# Reading a minibinder interface on a carboxyltransferase domain

The target was a carboxyltransferase domain-containing protein from Actinomycetota: MSGASLEILKTGPLALVEDLGRAGLSHLGVTRSGAADRRSHTLANRLVANPGDRATVEVMLGGFTARVRGGGREGVAIAVTGADTDPAVDGVPFGTNSIHYAQDGEVISLSPPPSGLRSYLAVRGGFDVEPVLGSRSYDVMSAIGPGPLQPGDVLPIGEHTDDFPELDQAPVAAIADDVVELRVVPGPRDDWFVDPDILVRTNWQVTNRSDRVGMRLIGMPLEYRRPDTQLPSEGATRGAIQVPPTGFPVILGPDHPVTGGYPVIGVVVDDDIDKVAQARPGQTVRLHWSRPRRPFEGADG

The starting design was an 81-residue minibinder: MKSFEEVTEIAEKHPEKIVKFFKKWSEKNGEKVEIPTQEMFFLYLFFLKEKVKETEEDEELGEKNRKEAQSFIDAFLEYLQ

Predicted structure:
Amino acid sequence: MSGASLEILKTGPLALVEDLGRAGLSHLGVTRSGAADRRSHTLANRLVANPGDRATVEVMLGGFTARVRGGGREGVAIAVTGADTDPAVDGVPFGTNSIHYAQDGEVISLSPPPSGLRSYLAVRGGFDVEPVLGSRSYDVMSAIGPGPLQPGDVLPIGEHTDDFPELDQAPVAAIADDVVELRVVPGPRDDWFVDPDILVRTNWQVTNRSDRVGMRLIGMPLEYRRPDTQLPSEGATRGAIQVPPTGFPVILGPDHPVTGGYPVIGVVVDDDIDKVAQARPGQTVRLHWSRPRRPFEGADG
Amino acid sequence: MKSFEEVTEIAEKHPEKIVKFFKKWSEKNGEKVEIPTQEMFFLYLFFLKEKVKETEEDEELGEKNRKEAQSFIDAFLEYLQ
């Protein structure tokens, strides 16, 4: 251990240790899990010169405070990304998407953000908690990994060996506070629906029954073409859009089950999946086909 | 009435109880929640807070939303006793 640590004082509604998850274990019934907003997680690590796969703390809706212990004369390098929590050290703001240093005894605070949902706290050296099945991520569905953080928990900080790289700054896209726009690859089961284009014509609302397992939408319901047909279980993936018989889509999150029994009408494109993690209950979601749906046979024919 | 911030701080200390409460609350109110989560409870509480804020100056709708939020909060705090 580096001898530095973070003592959790307040967690807010939910604070989880997350890395990029447990890849390659679906055959054992283990879903990858990992940070819900991978881009923000990876950026937080980069800002503190960590490899992108180091553990961060994923904080839902701010209200998080933690005290730095140790760190020597330089203190502990930190960064906060994702939803803008007006991050501060001992009450002095330092800014989202930037590096800052917190000294021994100082308190890092993340306030409730005005938009977005999840924020990522990285420390240089990463959080050196014990991995479970090769990952430090917590999966809320399976309860694999370190449990949700609680006041009084102590997160050890690992050692770092990398120098800060010289990197061009990449633009950081703003988190939408109104309409979330998501591009969707059609299929594989879009042909199970009477009118699959309802998916892209409807202003969907994010429900308050959403979580890391799935973002649940309400709007104009999709209708099965054959209501008495059952789907065998299929492999599930992050960003897939399942539609149960109720007709209301569910966009699968990082902690989705390994398999699902509902048809997948489309899959959110990889570059847009992280926007799902920042959508709030009551927010409008609009979906767009990223390419034309496969036409009925004989079109253009 | 306790503020949403005070209720959030209380709820943070009872992760198992909030899940059990939310299941009972949802069933009592005709909603189906098969596997309630800590995250769902807090998103629901957040949603109530935003509705009250958004309708603060509407006398009828604001009062309805404040009463709905108060009903949830009172039931939750009673459950914890």

The binder's third helix lay across target Leu14, Met60, Leu61, Leu117 and Pro281, beside Arg118 and a polar loop spanning Asn208 to Arg212. Its first helix met the target around Lys10 to Pro13. Nothing was measured in a lab: all structures and effects on binding were computational predictions. Each candidate was built from, and compared with, the best design so far, called the template.

## Around the target's polar loop

T37A/Q38M was predicted to diminish binding. Binder Thr37, in the loop before helix 3, had hydrogen-bonded to target Asp211, which alanine's side chain cannot do. Binder Met38 packed against target Pro148 instead of Leu14. Either change could have been responsible, and the starting design remained the template.

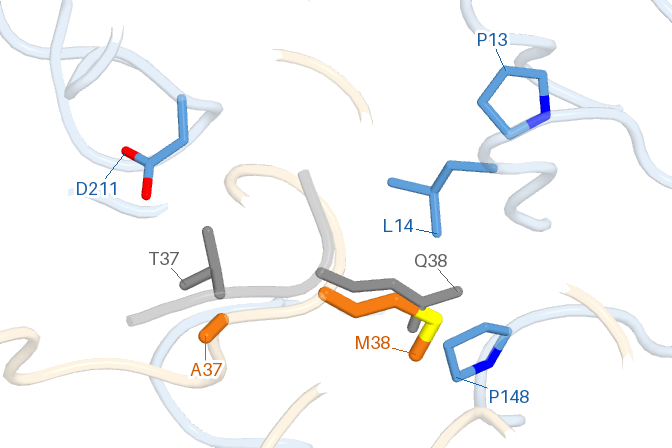
T37A/Q38M near target Pro13, Leu14, Pro148 and Asp211, with old side chains gray, new ones orange and target residues blue. Dashes in these pictures mark polar contacts in a single prediction; a bond that most other predictions lack is treated as absent in the text.

P15L/T37Y sharply diminished predicted binding and was dropped. Binder Pro15, in helix 2, had only grazed target Gln150, while tyrosine replaced the small Thr37 with a bulky ring. The candidate could not be placed reliably on the target, leaving the cause uncertain.

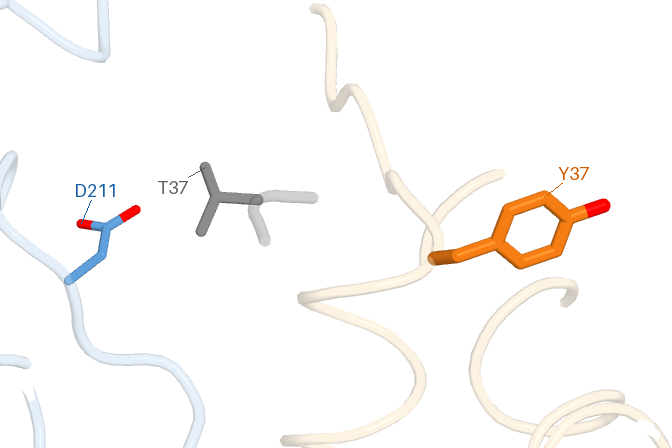
T37Y near target Asp211, with the candidate laid onto the template's pose.

S26N/I35F was predicted to boost binding and became the template. In binder helix 2, Ser26 had hardly reached target Arg209, but the longer Asn26 hydrogen-bonded to it, while binder Glu31 lost its salt bridge to that arginine. Loop position 35 made no lasting target contact before or after. The new bond was a plausible explanation, though neither mutation was tested alone.

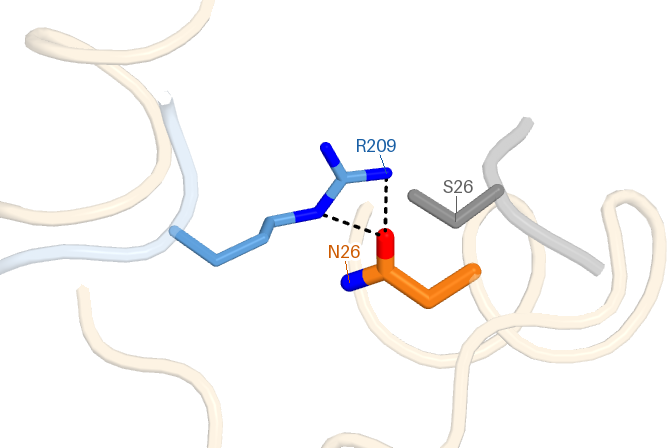
S26N beside target Arg209.

## Helix 3 and its neighbors

With Q38R/F47H came a large predicted boost in binding. Binder Gln38 now only brushed the target, whereas Arg38 hydrogen-bonded to the backbone of target Pro13 and packed against Leu14. Binder His47 retained phenylalanine's packing on target Asn208 and Pro281 and added a hydrogen bond to Asn208, suggesting that a polar ring suited this mixed surface. Binder Phe4 and Thr8 also gained packing. Both mutations entered the template.

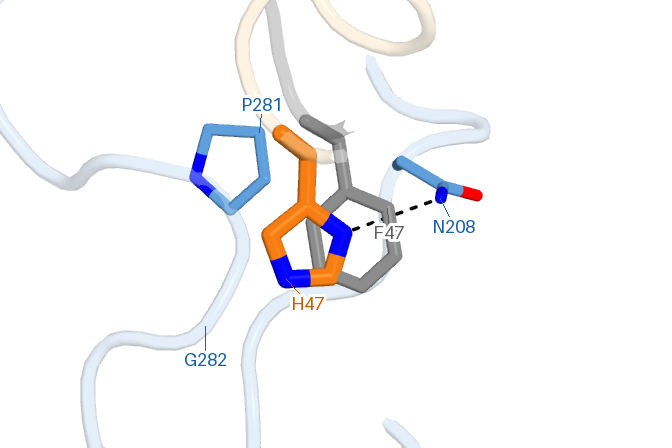
F47H beside target Asn208, Pro281 and Gly282.

H47F/S71K diminished binding in the prediction and was not kept. The restored binder Phe47 packed against target Asn208, Pro281 and Gly282 but could not form histidine's hydrogen bond. Binder Glu12 also lost a hydrogen bond to target Thr11. Position 71, in helix 4, stayed clear of the target, making the reversion the likelier cause.

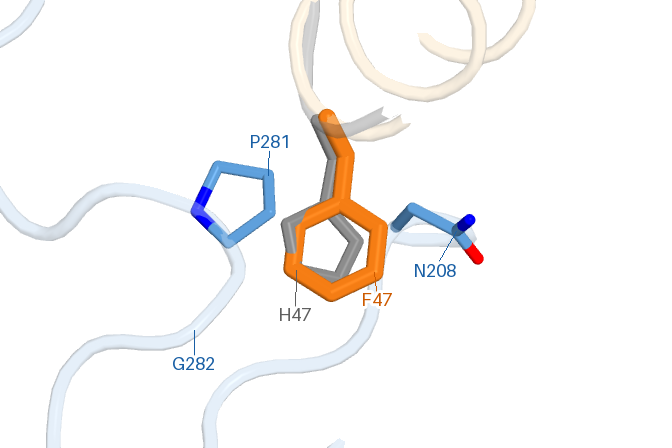
H47F beside target Asn208, Pro281 and Gly282.

For E31L/E39L, predicted binding was greatly diminished, and the template stood. Binder Glu31 had rested against target Arg209. Binder Glu39 had formed a salt bridge with target Arg118, hydrogen-bonded to the Arg212 backbone and packed against Leu14, Met60 and Asp211. Leucine could supply neither polar interaction, a likely cost, although no dependable pose emerged to confirm it.

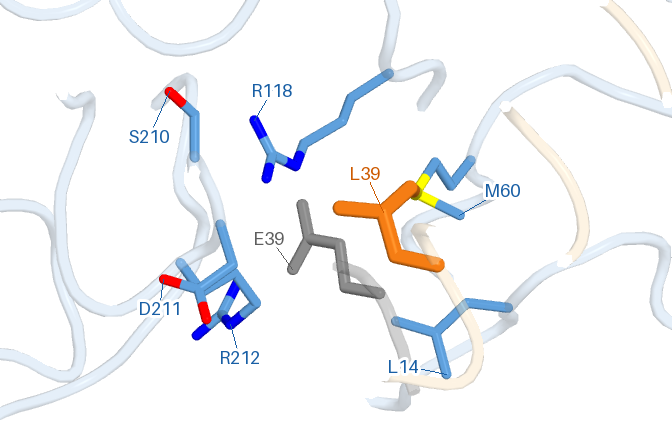
E39L among target Leu14, Met60, Arg118, Ser210, Asp211 and Arg212.

M40W/F46W was also rejected, being predicted to diminish binding greatly. Binder Met40 had packed against target Arg209; Trp40 spread onto Ser210, Asp211 and Arg216 as well and added hydrogen bonds. Binder Trp46 kept phenylalanine's partners, target Leu61 and Arg280. However, binder Phe4, Glu31 and Val33 lost packing, and Glu39 sat close to the like-charged target Asp211. The bulkier rings may have disturbed the overall fit.

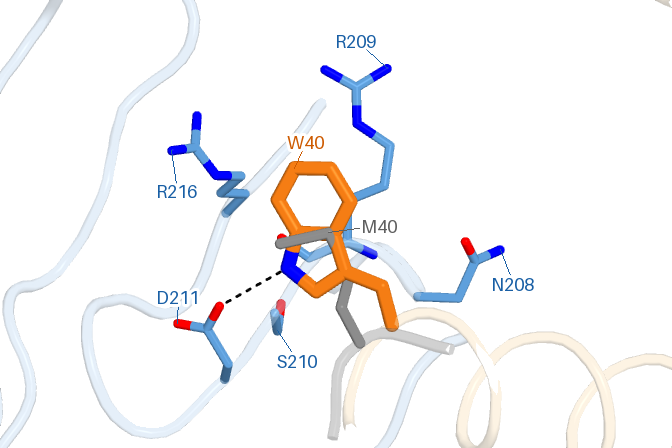
M40W near target Asn208, Arg209, Ser210, Asp211 and Arg216.

## Helix 1 and the patch around target Pro13

T8V/Q70E left predicted binding essentially unchanged and was not adopted. Valine, shaped much like threonine, preserved the packing of binder position 8 against target Gly12 and Pro13, suggesting that the hydroxyl was dispensable. Position 70, in helix 4, had no stable target contact in either form.

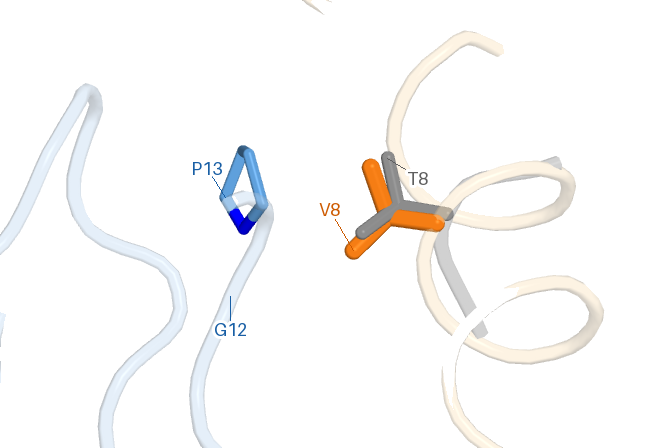
T8V against target Gly12 and Pro13.

Binding was predicted to diminish steeply with E39D/F42M, which was discarded. Aspartate shortened the binder's acidic side chain facing target Arg118, and methionine removed the binder ring that had packed against target Pro13. Without a trustworthy pose, the two effects could not be separated.

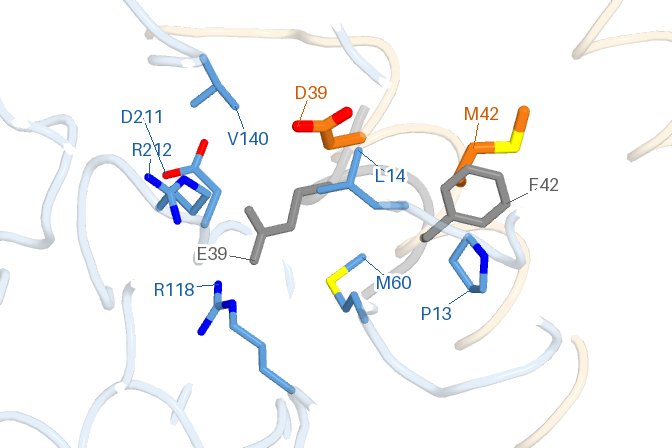
E39D/F42M near target Pro13, Leu14, Met60, Arg118, Val140, Asp211 and Arg212.

E31Y/E39D made little difference to predicted binding, so the template stayed. Binder Tyr31 packed against target Arg209 as glutamate had. Binder Asp39 kept the salt bridge to target Arg118 and the bond to the Arg212 backbone, despite lying near the negative Asp211. The shorter acid was tolerable here, which pointed to F42M, or the pairing, in the preceding candidate.

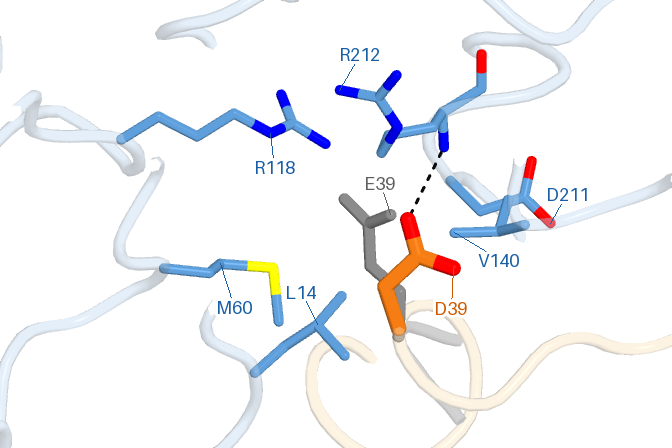
E39D among target Leu14, Met60, Arg118, Val140, Asp211 and Arg212.

Predicted binding held about level with E12Q/E31P, which was not carried forward. Binder Glu12 had hydrogen-bonded to target Thr11 and packed against Pro151; Gln12 bonded to the Gly12 and Pro13 backbone instead. Binder Pro31 still touched target Arg209, and neighboring Gly30 gained a backbone hydrogen bond to it. These gains may have offset binder Arg38 losing its hold on target Pro13 and Leu14.

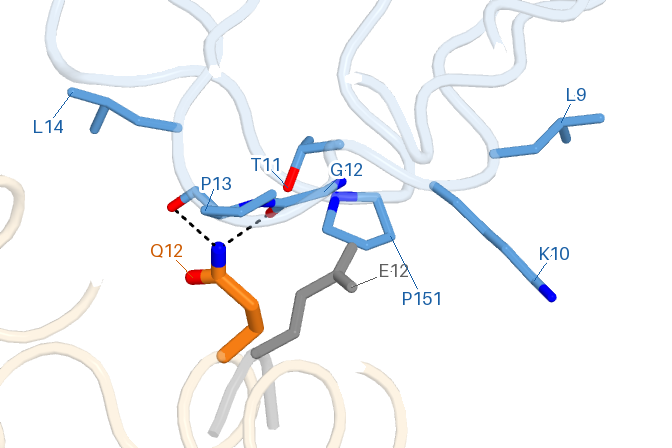
E12Q near target Leu9 through Leu14 and Pro151.

E12D/T37H was predicted to diminish binding and was set aside. The shorter binder Asp12 scarcely reached target Thr11 and Gly12, losing glutamate's hydrogen bonds. Binder His37 packed against target Val140, giving up threonine's bond to Asp211. Both losses could have contributed.

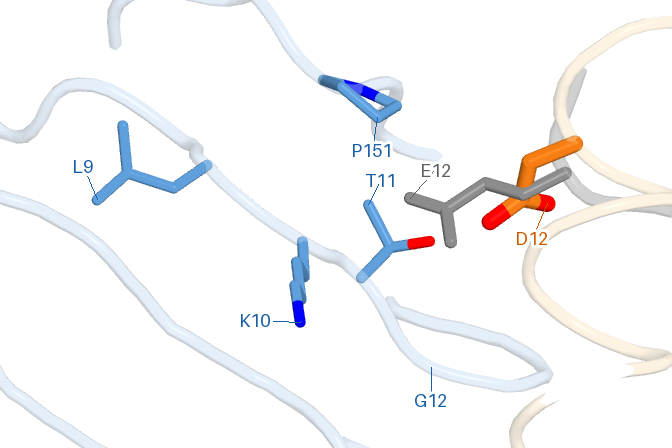
E12D near target Leu9, Lys10, Thr11, Gly12 and Pro151.

## The surface around target Asn208 and Pro281

E5P/H47F diminished predicted binding by a wide margin, leaving the template in place. Binder Phe47 again packed without hydrogen-bonding to target Asn208. Binder Glu5 had only skimmed target Pro112, and Pro5 made no lasting contact. Proline may have distorted helix 1, although binder Glu12's loss of bonding to target Thr11 had also accompanied the earlier H47F candidate.

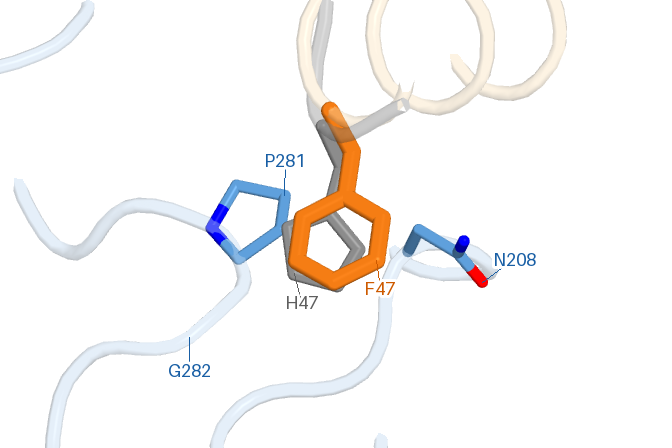
H47F near target Asn208, Pro281 and Gly282.

The prediction for L43Y/Y44Q was greatly diminished binding, and the pair was rejected. Binder Leu43 had nestled against target Met60, Leu117 and Pro281; Tyr43 kept these partners and extended to Asn208 and Ser210. Binder Gln44 replaced tyrosine's packing on target Asn208 and Arg209 with hydrogen bonds. Binder Phe4, Glu31 and Thr37 lost packing. Crowding at 43 or the missing ring at 44 may have outweighed the new bonds.

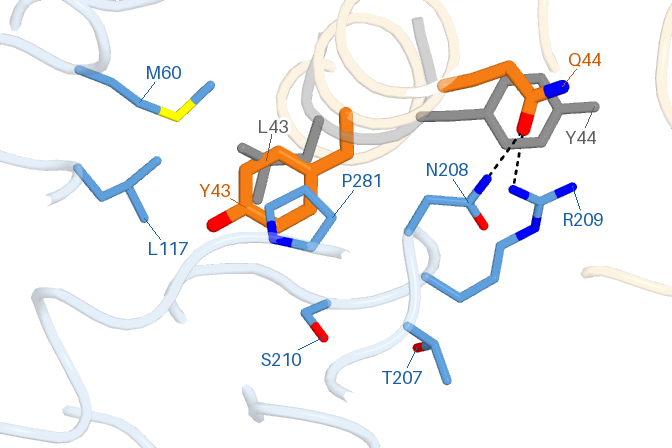
L43Y/Y44Q near target Met60, Leu117, Thr207, Asn208, Arg209, Ser210 and Pro281.

## What the target favors

The best design overall carried S26N/I35F/Q38R/F47H and was predicted to bind far better than the start, with a confidently modelled interface: MKSFEEVTEIAEKHPEKIVKFFKKWNEKNGEKVEFPTREMFFLYLFHLKEKVKETEEDEELGEKNRKEAQSFIDAFLEYLQ

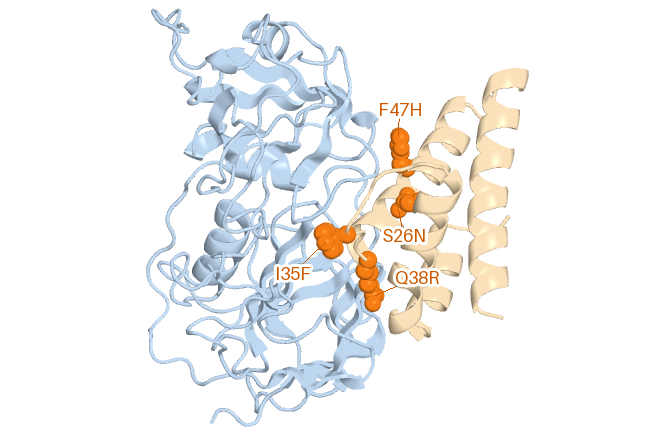
The final complex, with the target pale blue, the binder pale orange and side chains differing from the start as orange spheres.

Because mutations came in pairs, individual preferences remained inferences. The predictions favored a binder whose helix 3 carried the packing: Phe42 on target Pro13, Leu43 on Met60, Leu117 and Pro281, Phe46 on Leu61 and Arg280, and Met40 and Tyr44 along the polar loop.

Around that core, they favored an acid at binder position 39 for target Arg118, histidine at 47 for Asn208, threonine at 37 for Asp211, asparagine at 26 for Arg209 and arginine at 38 near Pro13 and Leu14. Binder position 12 suited a polar side chain as long as glutamate or glutamine, while 8 accepted valine and 31 took tyrosine or proline.

The predictions argued against bulkier residues at binder positions 40, 43 and 46, removing the rings at 42 and 44, proline at 5, and losing the polar interactions at 37, 39 and 47. Extra contacts were no guarantee of better predicted binding when established packing was lost elsewhere.